Engineer: The target is a bacterial four helix bundle protein: MPLTKSAALARLIGQQLASADSIAANIEEGYGRGSPKEYAHFLVIARGSAQETAGRYERLKHWLPAETVDARVVLCREIIAILTKSISTLRSQPSP

The starting nanobody, numbered sequentially along its chain, is: EVQLVESGGGLVQAGGSLRLSCVASGIDISTSMMAWYRQPPGNERDWVATILAEATAYADSVKGRFTVSRDNAKNTLYLQMNSLEPEDTATYYCWDITSGIWGQGTLVTVSS

Analyst: Every structure and binding effect here is a computer prediction, not a measurement.

Engineer: In the first trial, is binding preserved, improved or reduced by the nanobody mutations M33V and L52Y?

Analyst: Greatly reduced, by prediction, with no reliable bound structure. M33 in CDR1 originally rests on target I27, Y39 and L43, and L52 in CDR2 on target I79, I82 and L83. Valine may fall short of the first greasy patch, or tyrosine crowd the second. We keep the starting design.

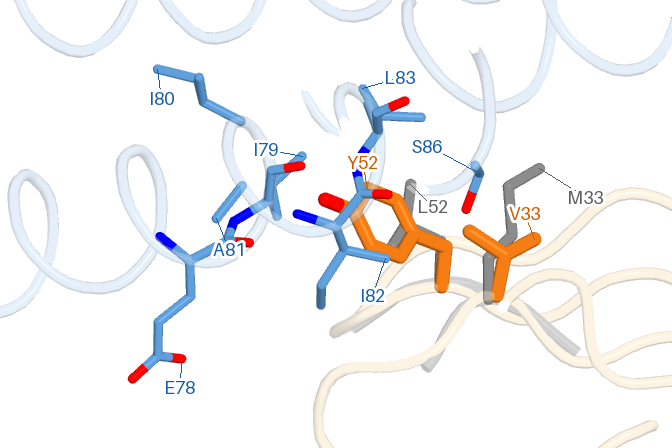
M33V and L52Y laid onto the starting pose near target I79, I82 and L83, with old side chains gray, new ones orange and target residues blue. These views use one predicted model apiece and draw its polar contacts as dashes; a bond that most other predictions lack is treated as absent in the text.

Engineer: Before I order S32P with T98F, does that pair hurt binding?

Analyst: Yes, predicted binding suffers badly, and the placement becomes uncertain. S32 in CDR1 only grazes target I82, but T98 in CDR3 lies against target K85 and hydrogen bonds to S86 and, through backbone, T89. Phenylalanine has no hydroxyl to offer, and proline could distort CDR1. Either might be responsible.

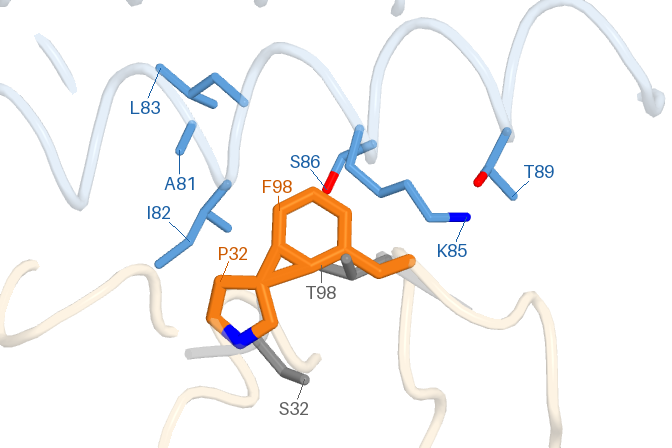
S32P and T98F overlaid on the starting pose near target I82, K85, S86 and T89.

Engineer: Do T31H and L52F do anything to binding?

Analyst: Yes, they weaken it sharply in the prediction, leaving no trustworthy complex. The binder's T31 in CDR1 just brushes target I82. Phenylalanine keeps position 52 hydrophobic, so the trouble may be its shape, though the histidine could also contribute.

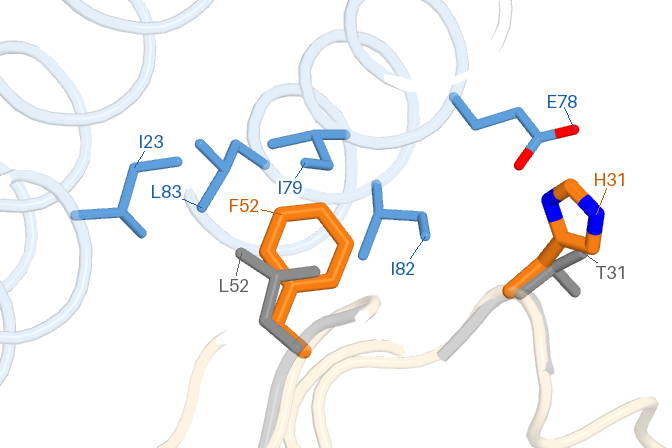
T31H and L52F placed on the starting pose beside target I79, I82 and L83.

Engineer: Tell me whether the L52W, I97L variant gains or loses affinity.

Analyst: It loses a great deal of predicted affinity and has no dependable binding mode. Leucine shifts the branch point of a CDR3 side chain that touches target L90. Tryptophan is the larger change, and plausibly cannot fit where the binder's L52 sits.

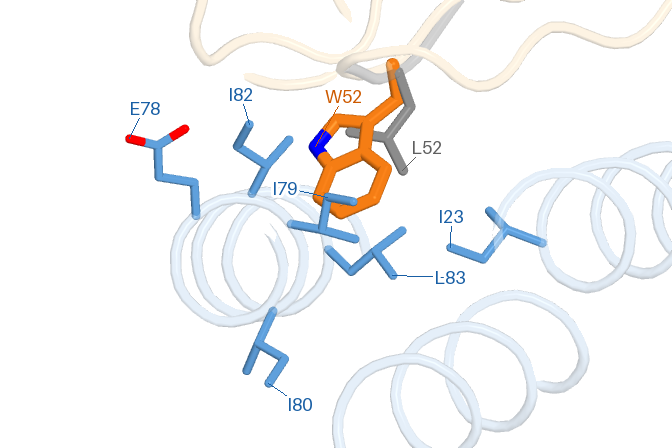
L52W superimposed on the starting pose near target I79, I82 and L83.

Engineer: Is binding preserved, improved or reduced with S32F, M33L, A55K and T56Q?

Analyst: Heavily reduced, the prediction says, with no clear docking arrangement. In CDR2, A55 has no consistent contact and T56 skims target A24, and both become longer polar residues. CDR1 gains a bulky ring and loses the flexible methionine reaching target I27, Y39 and L43. I can't separate these effects.

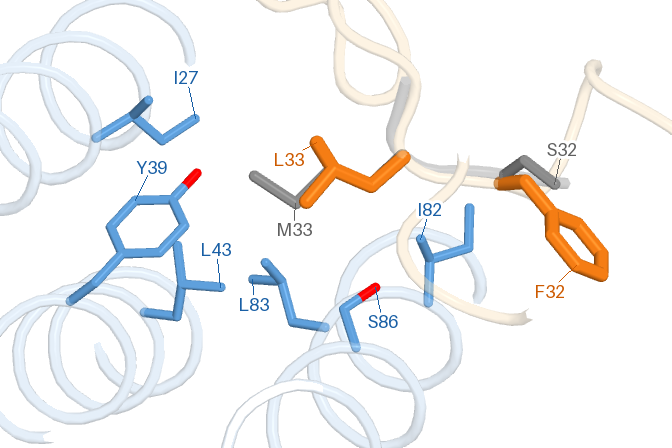
S32F and M33L set onto the starting pose near target I27, Y39, L43 and I82.

Engineer: Would ordering T50V with G100T cost me binding?

Analyst: Yes, the expected cost is large, and the complex cannot be placed reliably. T50 in CDR2 leans on target I27, while G100 in CDR3 lightly touches target T89 and Q93. Valine keeps threonine's shape without its hydroxyl, and replacing glycine restricts the backbone. The old contacts alone don't explain so large a drop.

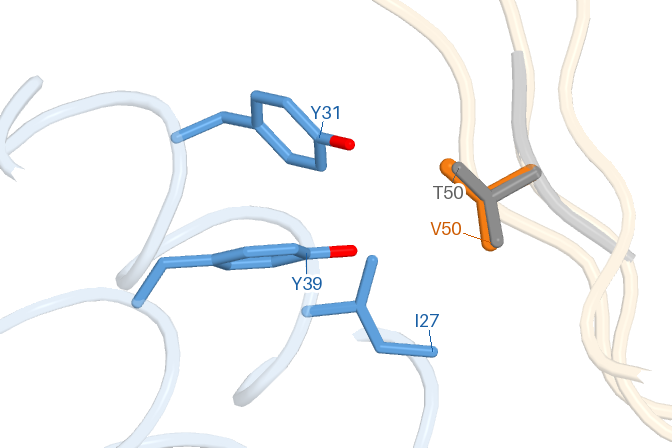
T50V overlaid on the starting pose near target I27, Y31 and Y39.

Engineer: Do S32H and A53V affect binding at all?

Analyst: Yes, they are predicted to strengthen it. H32 only grazes target I82, as serine did. In CDR2, V53 keeps alanine's contact with target I79 and also reaches L75. That extra hydrophobic surface is a plausible cause, though neither mutation is tried alone. This becomes the current lead.

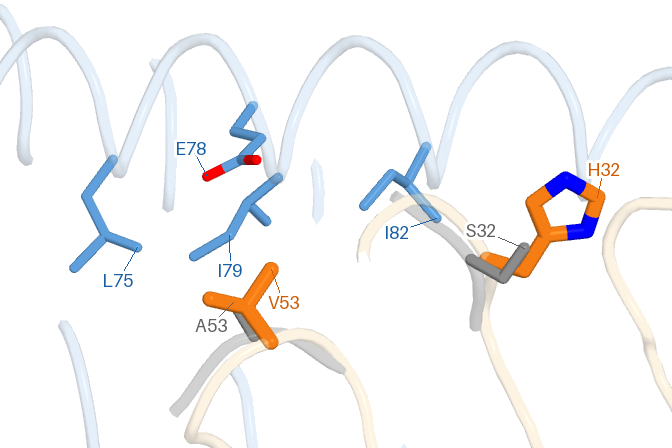
S32H and A53V with target L75, E78, I79 and I82.

Engineer: Does adding T50Y, L52W, W95M and S99N gain or lose affinity?

Analyst: It loses heavily, by prediction, and no convincing complex emerges. Two large rings replace compact CDR2 residues facing target I27, I79, I82 and L83, which suggests crowding. CDR3 also changes at W95, which contacts target L90, and S99, which skims target T89, so the blame is uncertain.

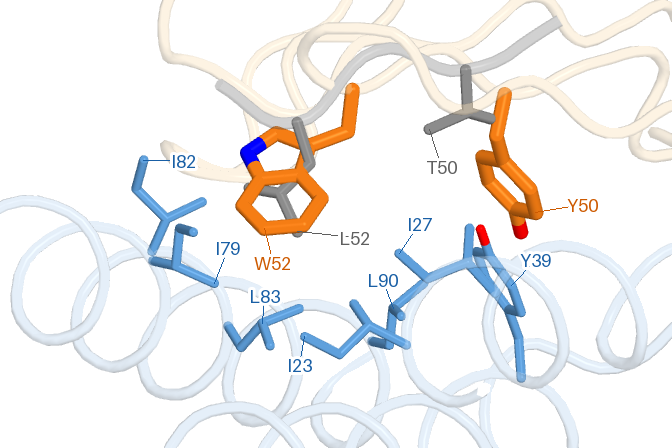
T50Y and L52W among target I27, Y39, I79, I82 and L83.

Engineer: Is binding preserved, improved or reduced after S30G alone?

Analyst: Preserved, as modelled. This CDR1 position is at the fringe of target E78 and I82 with either residue, so the serine side chain seems to contribute little. The binder's V53 slips off target L75 without evident cost. The current lead stays.

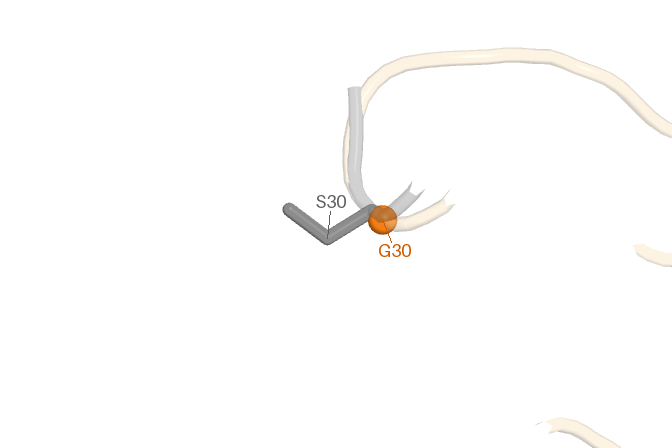
S30G, with no target residue near enough to draw.

Engineer: Before A55I goes on the order sheet, does it hurt?

Analyst: No, it actually helps predicted binding. Alanine makes no lasting contact, whereas isoleucine reaches target I23, A24 and I79, bridging two helical stretches. The binder's M33 also picks up target L83, while V53 loses L75. This single mutation earns the credit, probably by burying hydrophobic surface, and joins the current lead.

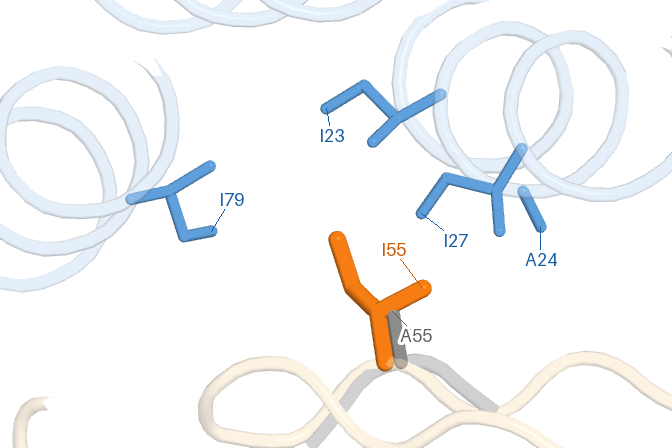
A55I with target I23, A24, I27 and I79.

Engineer: Does Y58W do anything to binding?

Analyst: Not really, it is predicted to be neutral. Both rings at this CDR2 position merely brush target E28, so the added bulk finds nothing new to cover. It isn't carried forward.

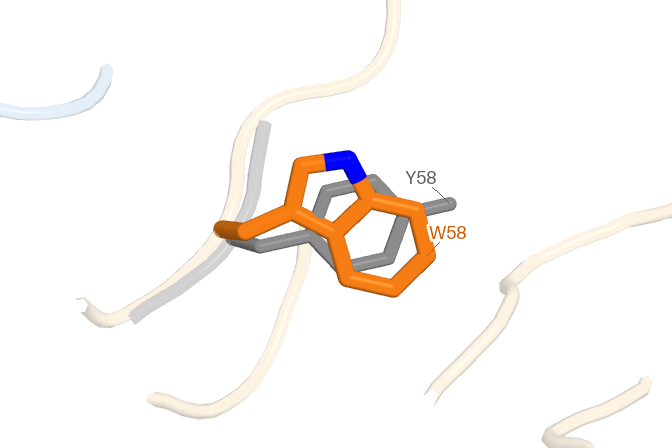
Y58W, with no target residue within drawing range.

Engineer: Tell me whether W95F gains or loses affinity.

Analyst: Neither; computed affinity is about unchanged. The smaller ring gives up target L90 and only skims Q93, while the binder's Y58 gains a backbone hydrogen bond with target E28. Tryptophan's contact looks dispensable, or is compensated. The current lead stands.

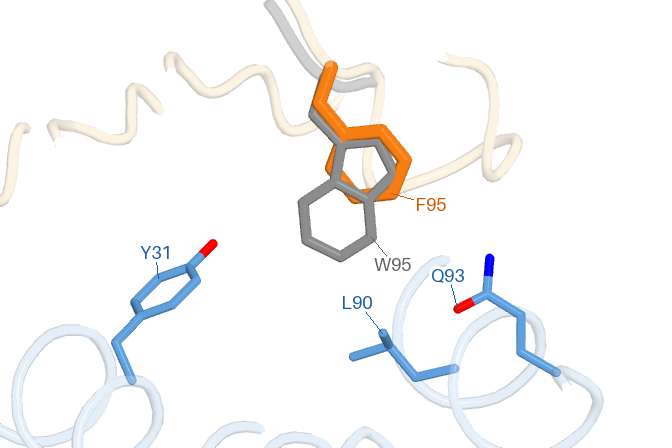
W95F near target Y31, L90 and Q93.

Engineer: Is binding preserved, improved or reduced following A57N?

Analyst: Preserved, in the prediction. This CDR2 alanine rests on target E28; asparagine instead lies against target A24 and hydrogen bonds to its backbone. The binder's M33 loses target L83. A new hydrogen bond must repay the cost of shedding water, which may be why nothing is gained. We keep alanine.

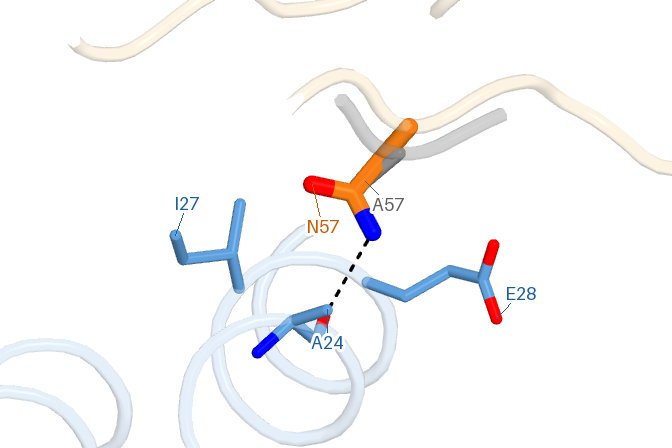
A57N beside target A24, I27 and E28.

Engineer: If I order E54D, does binding suffer?

Analyst: No, it is modelled as essentially neutral. E54 in CDR2 forms a salt bridge with target R72. The shorter aspartate keeps the charge but only grazes target R72, L75 and I79, so a close ion pair seems optional here. E54 stays.

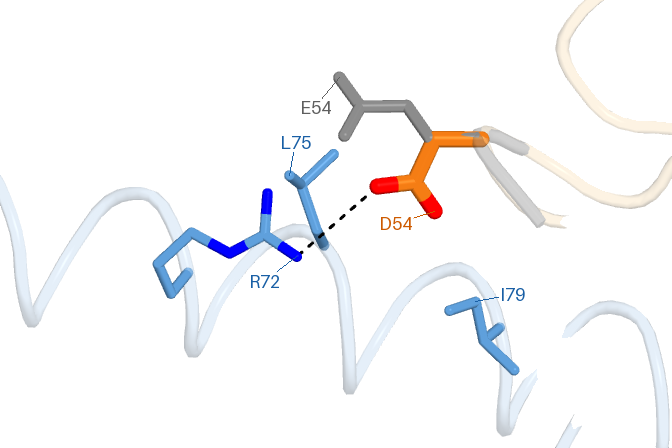
E54D near target R72, L75 and I79.

Engineer: Do I55T, Y58H, I97N and T98N together change binding?

Analyst: Yes, they are predicted to weaken it. T55 keeps target A24 but loses I23 and I79, and N97 gives up target Y39 and L90 for contact with S86. Hydrogen bonds appear from H58 to target E28, N97 to target Y31 and T89, and N98 to the backbone of target I82, with threonine's contacts at 98 retained. These apparently don't make up for the lost hydrophobic contact, so we drop the set.

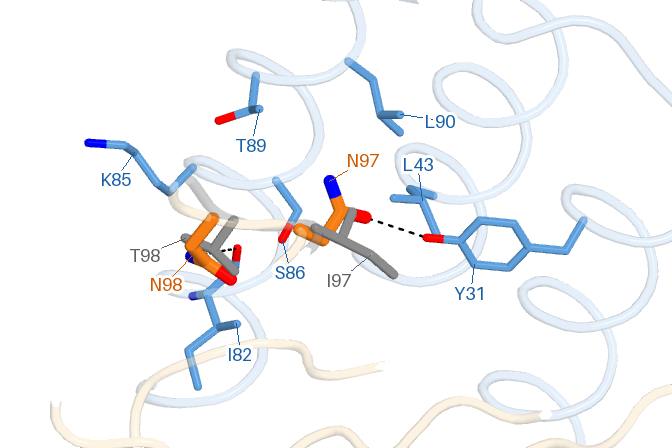
I97N and T98N among target Y31, I82, K85, S86, T89 and L90.

Engineer: Does the S30R, Y58L, I97A, G100D variant gain or lose affinity?

Analyst: It loses a lot, by prediction. A97 lets go of target Y39 and L90, only brushing S86 and T89, and the binder's M33 loses target I27 and L83. R30 and L58 remain peripheral. D100 hydrogen bonds to target Q93 and V53 gains target E78, but the thinner hydrophobic contact probably matters more.

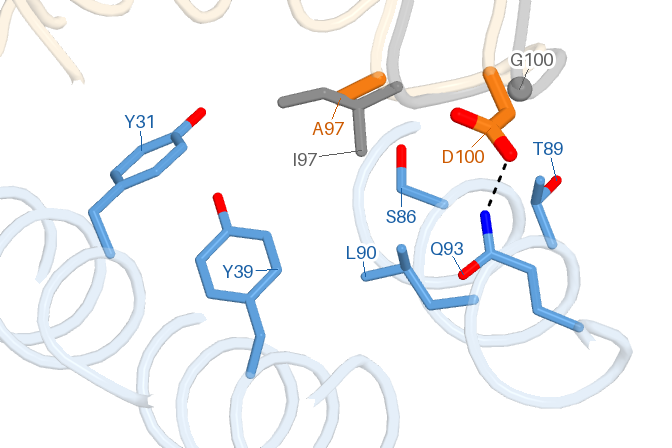
I97A and G100D near target Y39, S86, T89, L90 and Q93.

Engineer: Is binding preserved, improved or reduced with H32R and L52S?

Analyst: Sharply reduced in the prediction, with no credible bound arrangement. Arginine brings a charge to a position skimming target I82. Serine is small and polar, and would likely leave target I79, I82 and L83 poorly covered. Position 52 may tolerate shrinking no better than enlarging.

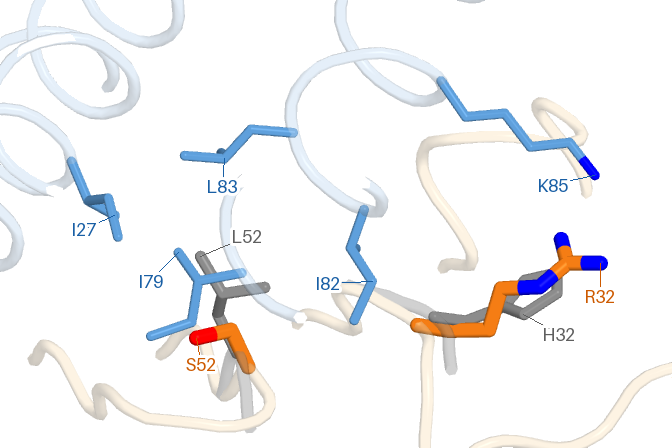
H32R and L52S laid onto the current lead's pose near target I79, I82, L83 and K85.

Engineer: Before I order S30D, H32K, L52F and I97V, do they hurt?

Analyst: Yes, predicted binding falls steeply, and the geometry is unresolved. Two charges arrive at the edge of target I82, and valine shortens the side chain contacting target Y39 and L90. Every variant replacing the binder's L52 fares this badly, making it the main suspect, although it never changes alone.

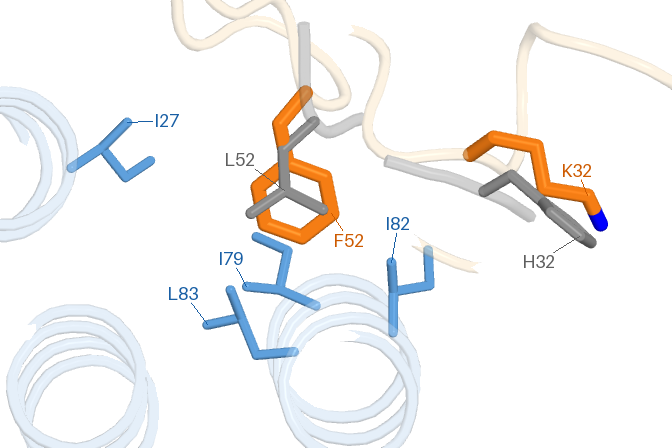
H32K and L52F near target I27, I79, I82 and L83.

Engineer: Do T31S, A57V, W95L and I97V do anything to binding?

Analyst: Yes, they strengthen it, as computed, and become the current lead. V57 keeps target E28 and adds A24, V53 gains target E78, and S31 still grazes target I82. Yet L95 has no stable contact, V97 only brushes its neighbors, including target Y39 and L90, and the binder's M33 and T50 lose target L83 and I27 respectively. A snugger CDR2 may help, but the contacts don't fully explain the gain, and no mutation is isolated.

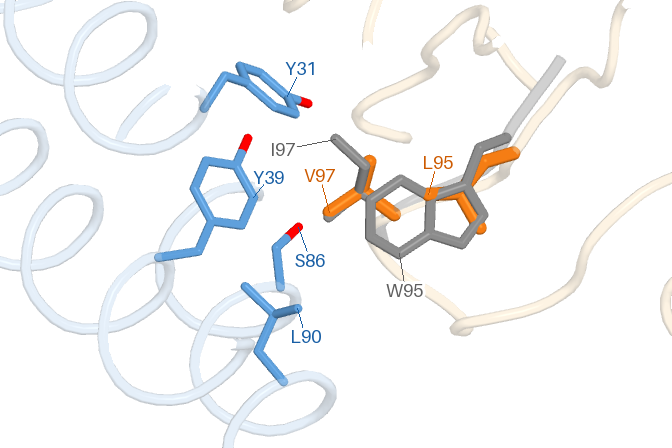
W95L and I97V near target Y31, Y39, S86 and L90.

Engineer: Which design is best overall?

Analyst: That one, carrying T31S, S32H, A53V, A55I, A57V, W95L and I97V. Its predicted binding is far better than at the start, and its modelled interface is confident.

Its sequence is: EVQLVESGGGLVQAGGSLRLSCVASGIDISSHMMAWYRQPPGNERDWVATILVEITVYADSVKGRFTVSRDNAKNTLYLQMNSLEPEDTATYYCLDVTSGIWGQGTLVTVSS

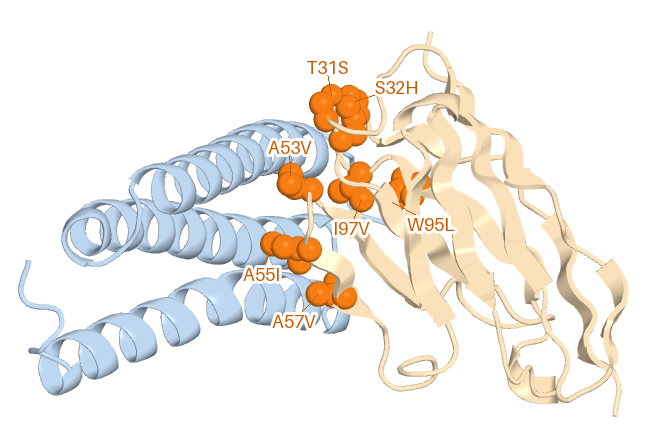
The final complex, with the target pale blue, the binder pale orange and side chains differing from the start as orange spheres.

Engineer: What does this target want from a binder?

Analyst: The predictions favor medium-sized aliphatic side chains against its helices, chiefly from CDR2: L52 on target I82 and L83, V53 on E78 and I79, I55 on I23, A24 and I79, and V57 on A24 and E28. The evidence is clearest for I55. The binder's flexible M33 covers target I27 and L43, while its framework aromatics Y37 and W47 meet target Y31.

Polar contacts complete the interface. The binder's T50 hydrogen bonds to target Y31, and T98 to target S86 and T89. Framework K63 pairs with target E28, and E54 with target R72, though aspartate serves about equally at 54. Binder positions 30, 58 and 95 tolerate the single substitutions tried.

The predictions argue against aromatics or serine at binder position 52, alanine or asparagine at 97, and trading hydrophobic contact for extra hydrogen bonds, although each of those warnings comes from mutations made in combination.